Mutating an antibody Fv against aspartyl-tRNA amidotransferase

Target sequence: MTLSERINNDLKEAMKSKDSFRLSVIRMVKGAMQLAKPNPREELTDDDVITVISKQIKMRNDSIKEFEAAGRSDLVEQNKKEIEILNTYMPKQLSEEELTEIIDKVFEEVKPTSQKDMGLIMKNISPLVKGKADMSLVNKLVKERLG

Starting design: VH: QVQLVQSGAEVKKPGASVKVSCKASGYTLTRYPHSWVRQAPGQGLEWMGVIFSPGFMLYAQKLQGRVTMTTDTSTSTAYMELRSLRSDDTAVYYCAREDHPEFDVWGQGTTVTVSS VL: DIQMTQSPSSLSASVGDRVTITCRASEDNIWGLSWYQQKPGKAPKLLIYAADNLETGVPSRFSGSGSGTDFTLTISSLQPEDFATYYCQQFVFVATFGQGTKLEIK

The two are predicted to dock like this:
């Protein structure tokens, strides 16, 4: 079952159960997915959908900062609940320990020797961690190992 | 009591903008999405868009770039602004609360007339 | 966009008649179809949600049925207050209304 198919099934279930809150979140995701299509008849890949949902999460984290500054704890909590729903579609996030193990394994296989190998090592790491880790942290950990 | 009360009728010239207000009472505005629906004289209902929360809206494709929907949570009021008005924008404009996602509570309507 | 086509566009009926209004979607995958009643000068009122569920406070003479692309609103025994225009509305993630069916009493 593709991620798009799962989202469509969850939309149907939310409508049938009258889960207005969940339905609103899924509708916002579907709207963002439609805007991300190269043309209306082309379907998004799971990686495309993950990218769309990741942006939806980022927007809500940014909104939370603004609502905290304004003392709007009600809107902070609403956005956190929305993020909880969005996260159910994201791959499980890697801990720093798990990420380190993956990076170390790739270093053993690729055996990079200098910062010139950054592109090569990242090409081998990216497929293993896409959607599962903060790429800023990945870059930091790789740079530290390259010297 | 749950209700939506809209601002009064507007007369505008082509090229102007209109902003219709929709005040909610008897419930918390931010717990529900709010849609806007318009109806030209003698015509059927046309969905314009929905606002889920501040910054999160979906608009009908026909109206992309001309419509903005907002809320003011401090006054429990939703707003719809339509820009670059044309004569065929003459209609009654309704706000509606979405629940499950049917439109269960409607405002009384706001007549907007666009004429030279 | 999904188009919704209602039939008939208007009809006349007598008090006590059984009335049937149909709605056809241009694409399959409609499970959020709703029916609304609108009287002249008034906002629409929800009657039926999710094709066949009666909204709270709506008389039991109203019923909905259908799936896929074909949906029906039935009024089992028409009353004088049922003079109105009826709209179907589909919902997948955006809303689309049918063009309406005007019900007149003879």
């Amino acid at each position: 079952m593709t991620l798009s198919e799962r989202i469509n099934n969850d939309l149907k279930e939310a409508m049938k159960s009258k889960d207005s809150f969940r339905l609103s979140v899924i509708r916002m995701v579907k709207g963002a997915m439609q805007l991300a299509k190269p043309n209306p008849r082309e379907e998004l890949t799971d990686d495309d959908v993950i990218t769309v949902i990741s942006k939806q999460i980022k927007m809500r984290n940014d909104s939370i900062k603004e609502f905290e500054a304004a003392g709007r704890s009600d809107l902070v909590e609403q956005n956190k609940k929305e993020i909880e729903i969005l996260n159910t579609y994201m791959p499980k996030q890697l801990s720093e320990e798990e990420l380190t193990e993956i990076i170390d394994k790739v270093f053993e296989e690729v055996k990079p020797t200098s910062q010139k190998d950054m592109g090569l090592i990242m090409k081998n790491i990216s497929p293993l961690v896409k959607g599962k880790a903060d790429m800023s942290l990945v870059n930091k950990l790789v740079k530290e190992r390259l010297g | 009591q749950v209700q939506l009360v809209q601002s009064g009728a507007e007369v505008k010239k082509p090229g102007a903008s209109v902003k219709v207000s929709c005040k909610a009472s008897g419930y918390t505005l931010t717990r529900y999405p709010h849609s806007w629906v318009r109806q030209a004289p003698g015509q059927g209902l046309e969905w314009m868009g929905v606002i889920f929360s501040p910054g999160f809206m979906l608009y009908a494709q026909k109206l992309q770039g001309r419509v903005t929907m907002t809320t003011d949570t401090s006054t429990s009021t939703a707003y719809m602004e339509l820009r670059s008005l044309r004569s065929d924008d003459t209609a009654v404009y309704y706000c509606a609360r979405e629940d499950h996602p049917e439109f269960d509570v409607w405002g009384q309507g706001t007549t907007v007339t666009v004429s030279s | 966009d999904i188009q919704m086509t209602q039939s008939p566009s208007s009809l006349s009926a007598s008090v006590g008649d059984r009335v049937t209004i149909t709605c056809r979607a241009s694409e399959d995958n409609i499970w959020g179809l709703s029916w609304y009643q609108q009287k002249p000068g008034k906002a629409p009122k929800l009657l039926i949600y999710a094709a066949d569920n009666l909204e709270t406070g709506v008389p039991s003479r109203f019923s909905g049925s259908g799936s896929g692309t074909d949906f029906t609103l039935t009024i089992s025994s028409l009353q004088p207050e049922d003079f109105a225009t009826y709209y179907c509305q589909q919902f997948v993630f955006v809303a689309t209304f049918g063009q309406g069916t005007k019900l007149e009493i003879k």

All structures and binding effects described here are inferred by computation, and none has been observed in an experiment.

Swap in heavy-chain P101->S (numbering runs sequentially along each chain) and the starting design ends up a weaker binder in the prediction. P101 sits in CDR-H3 and packs against the target's M15 and L23, both hydrophobic. With serine there, the complex cannot be modelled with confidence, so there are no new contacts to read. Proline offers a compact nonpolar ring and also restricts the backbone, and serine probably gives up both benefits. The starting design remains the current lead.

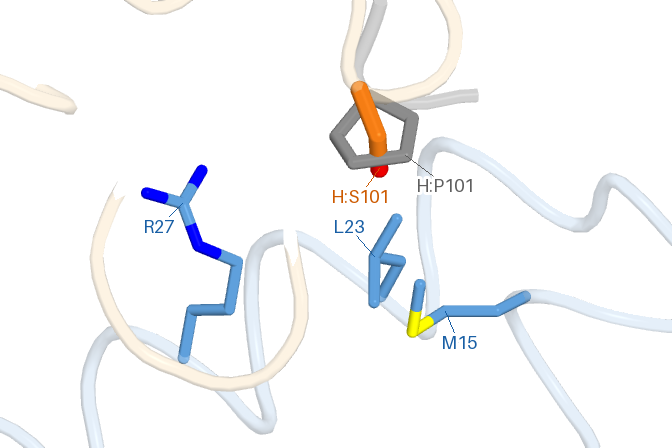
Heavy-chain P101->S near target M15, L23 and R27, with the old side chain in gray, the new one in orange and the target's residues in blue. Each close-up shows one of several predicted models, with close polar atoms joined by dashes; the text counts only contacts that most of the models share.

Binding is next evaluated for heavy-chain E98->Y, which is predicted to hurt it badly. E98, also in CDR-H3, forms a salt bridge with the target's R27. Tyrosine is neutral and much bulkier, and this candidate has no reliable placement on the target. Since several binder side chains crowd around R27, a likely explanation is that the arginine needs a negative partner close by. E98 stays.

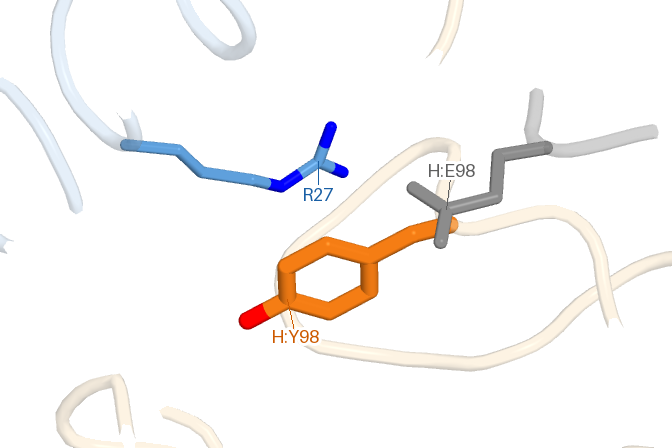
Heavy-chain E98->Y beside target R27.

Following heavy-chain P33->T, the binder is expected to hold the target more weakly. P33, in CDR-H1, only grazes the target's S24, and the threonine candidate's position is too uncertain to interpret. So faint a contact does not explain the loss. The proline may instead shape its own loop or support neighbouring residues, and it is retained.

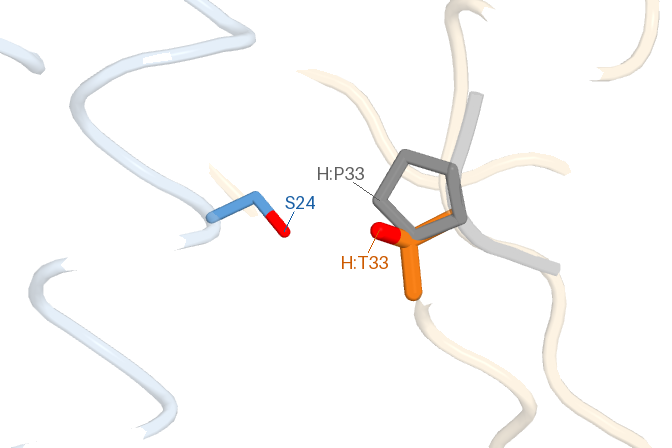
Heavy-chain P33->T beside target S24.

Carrying heavy-chain F52->Q, the candidate is probably a weaker binder than the current lead. F52, in CDR-H2, lies against the target's S24, R27 and M28. A flat aromatic ring is a good match for methionine and for the long side chain of arginine. Glutamine is polar and flexible, and with it the model settles on no dependable arrangement. The ring's broad nonpolar face seems to be what matters, and the mutation is dropped.

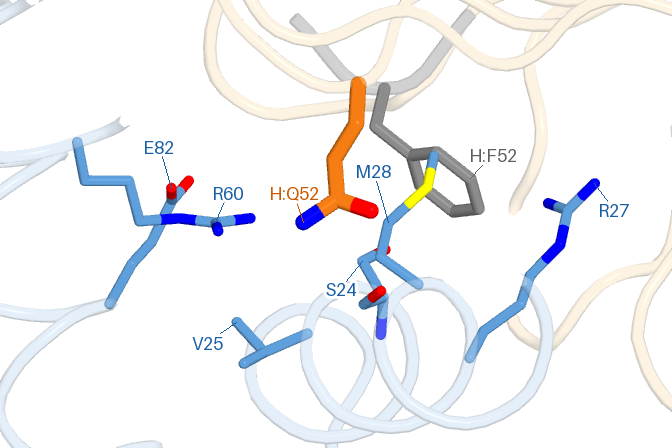
Heavy-chain F52->Q among target residues including S24, R27 and M28.

Consider light-chain F93->Y, which tends to improve predicted binding. F93, in CDR-L3, hydrogen bonds through its backbone to the target's R27 and rests its ring on K30, G31 and Q34. Tyrosine preserves all of this and also packs against R27. Because glycine has no side chain, the target's G31 leaves room for a ring to lie close to the helix, and a hydroxyl should be comfortable among the polar neighbours. That hydroxyl shows no hydrogen bond to the target, so the gain may come from a snugger fit. This candidate becomes the current lead, and Y93 is carried forward.

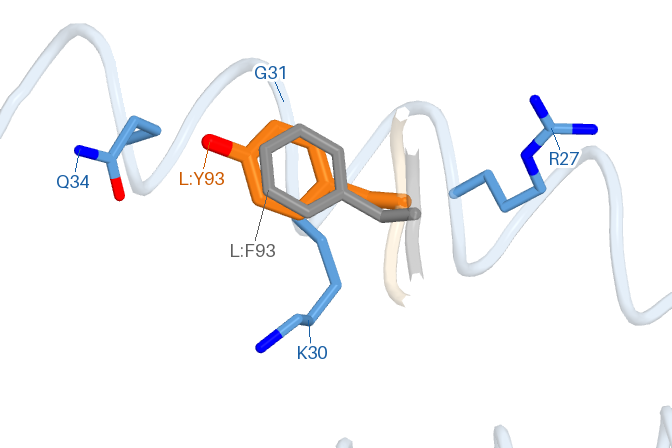
Light-chain F93->Y against target R27, K30, G31 and Q34.

Swap in heavy-chain L58->K and the modelled binder ends up much weaker. In the current lead, this CDR-H2 leucine makes only light contact with the target's R27 and G31. The lysine candidate cannot be placed convincingly, but the chemistry suggests a reason: it brings a positive charge close to R27, on a helix that also carries K30. Even a residue with little contact can be costly to replace if the newcomer is repelled by its surroundings. L58 is kept.

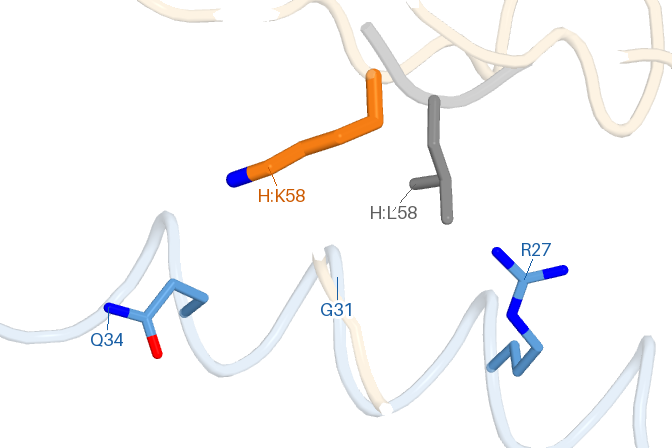
Heavy-chain L58->K near target R27, G31 and Q34.

Evaluated in the same way, heavy-chain F56->L hurts predicted binding. F56, in CDR-H2, packs against the target's M28, M59 and R60, bridging separate helical stretches. Leucine merely brushes the target's M28, R60 and E82. It is still hydrophobic, but it seems too short to reproduce the ring's packing, and it has no polar group with which to make up the difference. The current lead is unchanged.

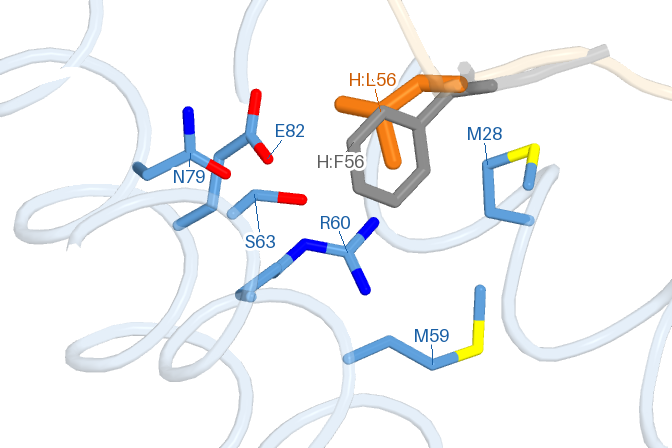
Heavy-chain F56->L among target residues including M28, M59, R60 and E82.

Following heavy-chain D99->W, the binder is computed to bind about as strongly as before. D99, in CDR-H3, makes only glancing contact with the target's S20, and tryptophan does the same. Removing a charge and adding a large ring to so little effect suggests that this side chain lies mostly outside the interface, in sharp contrast to its neighbour, heavy-chain E98. The mutation is not adopted.

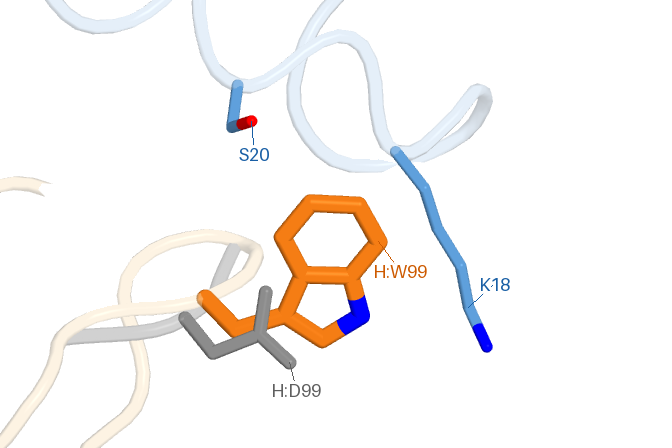
Heavy-chain D99->W near target K18 and S20.

Carrying heavy-chain F52->D, the candidate is predicted to be a far weaker binder than the current lead. The ring that covers the target's S24, R27 and M28 gives way to a short, charged side chain, and no trustworthy model of the complex emerges. Aspartate might look like a partner for R27, but heavy-chain E98 already fills that role, and stripping water from a carboxylate beside M28 would be expensive. Together with the glutamine result, this points to a site that wants nonpolar packing, so F52 stays.

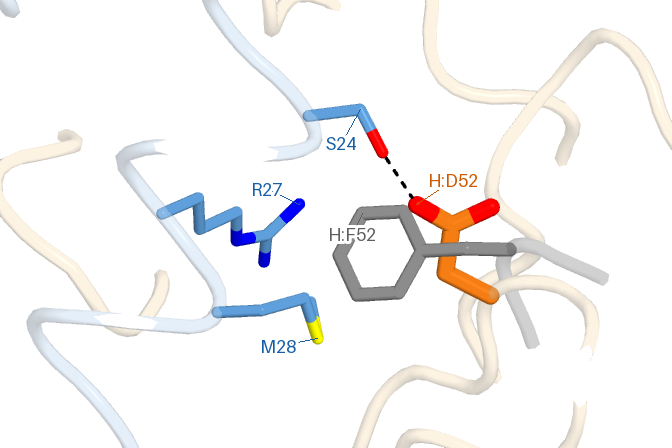
Heavy-chain F52->D beside target S24, R27 and M28.

Consider heavy-chain P101->Y, which tends to worsen binding in the model. Where proline packs on the target's M15 and L23, tyrosine packs on L23 and R27. The larger ring thus trades a hydrophobic partner for an arginine that is already well surrounded. Like serine, tyrosine also lacks proline's hold on the backbone, which may be the cost the two share. The proline is kept.

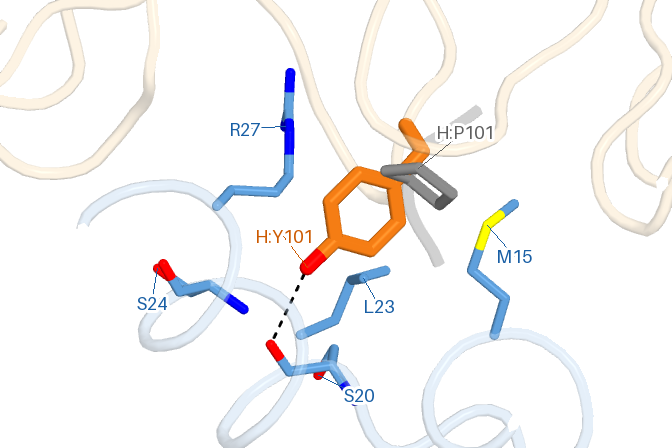
Heavy-chain P101->Y among target residues including M15, L23 and R27.

Swap in light-chain W31->D and the binder ends up, by prediction, binding much like the current lead. W31, in CDR-L1, covers the target's L11, K12 and M15, whereas aspartate just skims K12. Other contacts shift as well. Light-chain I30 now packs on the target's L11, heavy-chain H100 gains a backbone hydrogen bond to the target's S20, and light-chain Y93 loses its packing on R27. The gains may offset the losses, which shows that a residue with extensive contacts is not necessarily indispensable. With no clear advantage to the change, W31 remains.

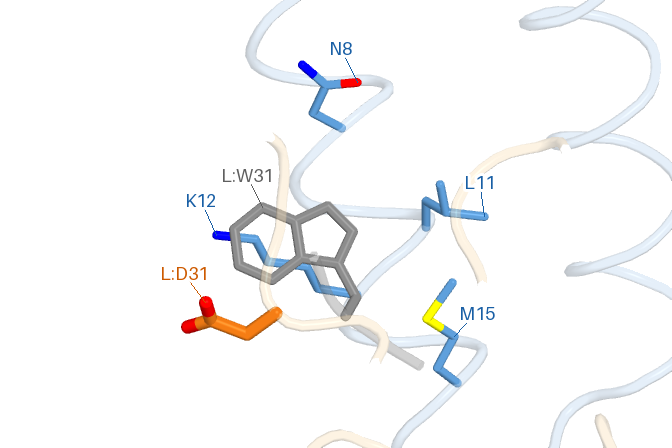
Light-chain W31->D near target N8, L11, K12 and M15.

The evaluation of heavy-chain P101->W indicates that it hurts computed binding. Tryptophan packs on the target's M15 and L23, just as proline does, so the contacts alone do not account for the drop. Serine, tyrosine and tryptophan differ widely in size and polarity, yet all fall short here. The simplest inference is that proline's compact shape and backbone restraint suit CDR-H3 in a way that extra surface cannot replace. P101 again stays.

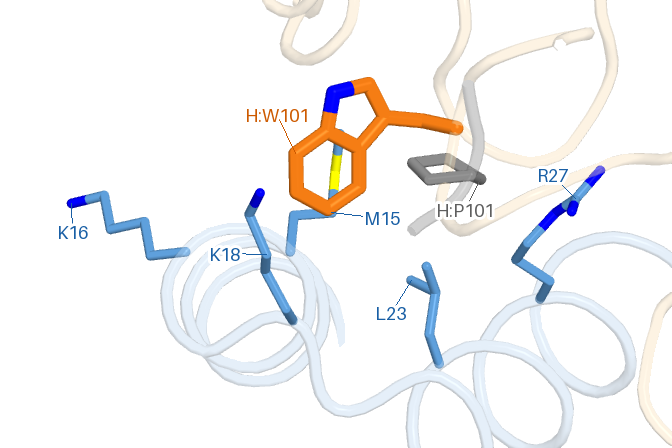
Heavy-chain P101->W among target residues including M15, L23 and R27.

Following heavy-chain F56->N, the binder is expected to bind about as well as before. Phenylalanine packs on the target's M28, M59 and R60. Asparagine keeps the packing on M28, loses M59 and forms a hydrogen bond to R60. That bond plausibly pays for the missing ring, a compensation that leucine cannot offer. The site appears to accept either broad aromatic packing or a well-placed polar group. The current lead keeps F56.

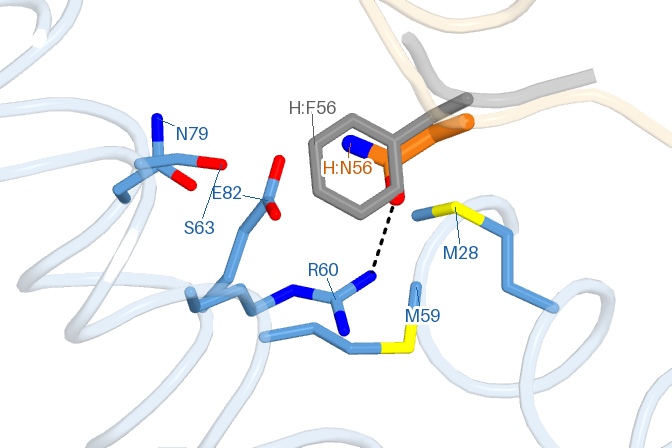
Heavy-chain F56->N among target residues including M28, M59 and R60.

Carrying light-chain G32->Y, the candidate is predicted to be a far stronger binder than the current lead. G32, in CDR-L1, has no side chain and hardly reaches the target's M15. Tyrosine packs directly against that methionine, whose flexible, sulfur-containing side chain pairs well with aromatic rings. Elsewhere in the interface, heavy-chain P54 gains packing on the target's F67. The ring probably fills unused space and may settle the whole Fv into a better position. This candidate becomes the current lead.

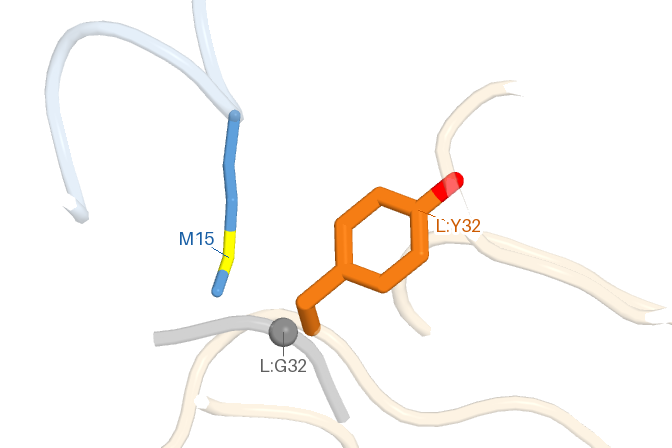
Light-chain G32->Y against target M15.

The best design overall combines light-chain F93->Y and G32->Y with the original heavy chain. It is predicted to bind far better than the starting design, although confidence in its modelled interface is only moderate.

Final design: VH: QVQLVQSGAEVKKPGASVKVSCKASGYTLTRYPHSWVRQAPGQGLEWMGVIFSPGFMLYAQKLQGRVTMTTDTSTSTAYMELRSLRSDDTAVYYCAREDHPEFDVWGQGTTVTVSS VL: DIQMTQSPSSLSASVGDRVTITCRASEDNIWYLSWYQQKPGKAPKLLIYAADNLETGVPSRFSGSGSGTDFTLTISSLQPEDFATYYCQQFVYVATFGQGTKLEIK

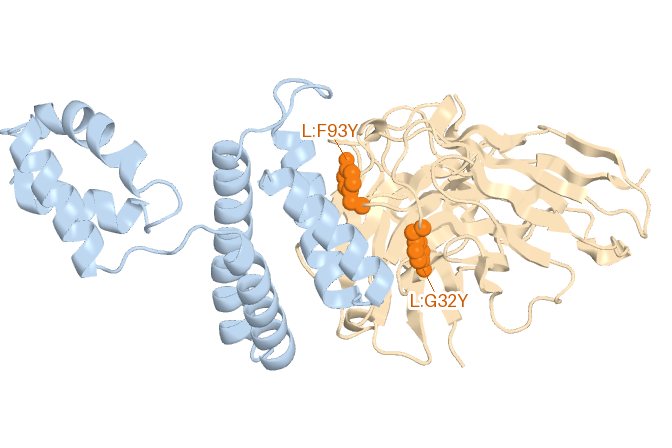
The whole final complex, with the target in pale blue, the binder in pale orange and the side chains that differ from the start as orange spheres.

For this largely helical site, the predictions favor a binder built around the target's R27, with an acidic partner at heavy-chain E98 and aromatic rings at heavy-chain F52 and light-chain F91 and Y93, although F91 is untested by mutation. They also favor covering the target's hydrophobic side chains: M15 with tyrosine at light-chain position 32, L23 with heavy-chain P101, and M28 with heavy-chain F52 and F56. Asparagine can stand in at heavy-chain position 56, where it bonds to the target's R60. Hydrogen bonds from heavy-chain H100 and T73 and light-chain N29 to the target's K18, R72 and K12, respectively, also appear in the final model, but their worth is untested. Heavy-chain D99 and light-chain W31 each tolerate a drastic substitution.

On the heavy chain, the predictions argue against removing the charge at E98, putting a polar or acidic residue in place of F52, placing lysine at position 58 or leucine at position 56, and replacing P33 or P101. What they reward is keeping that core intact while fitting light-chain tyrosines against the target's M15 and along its helix from R27 to G31.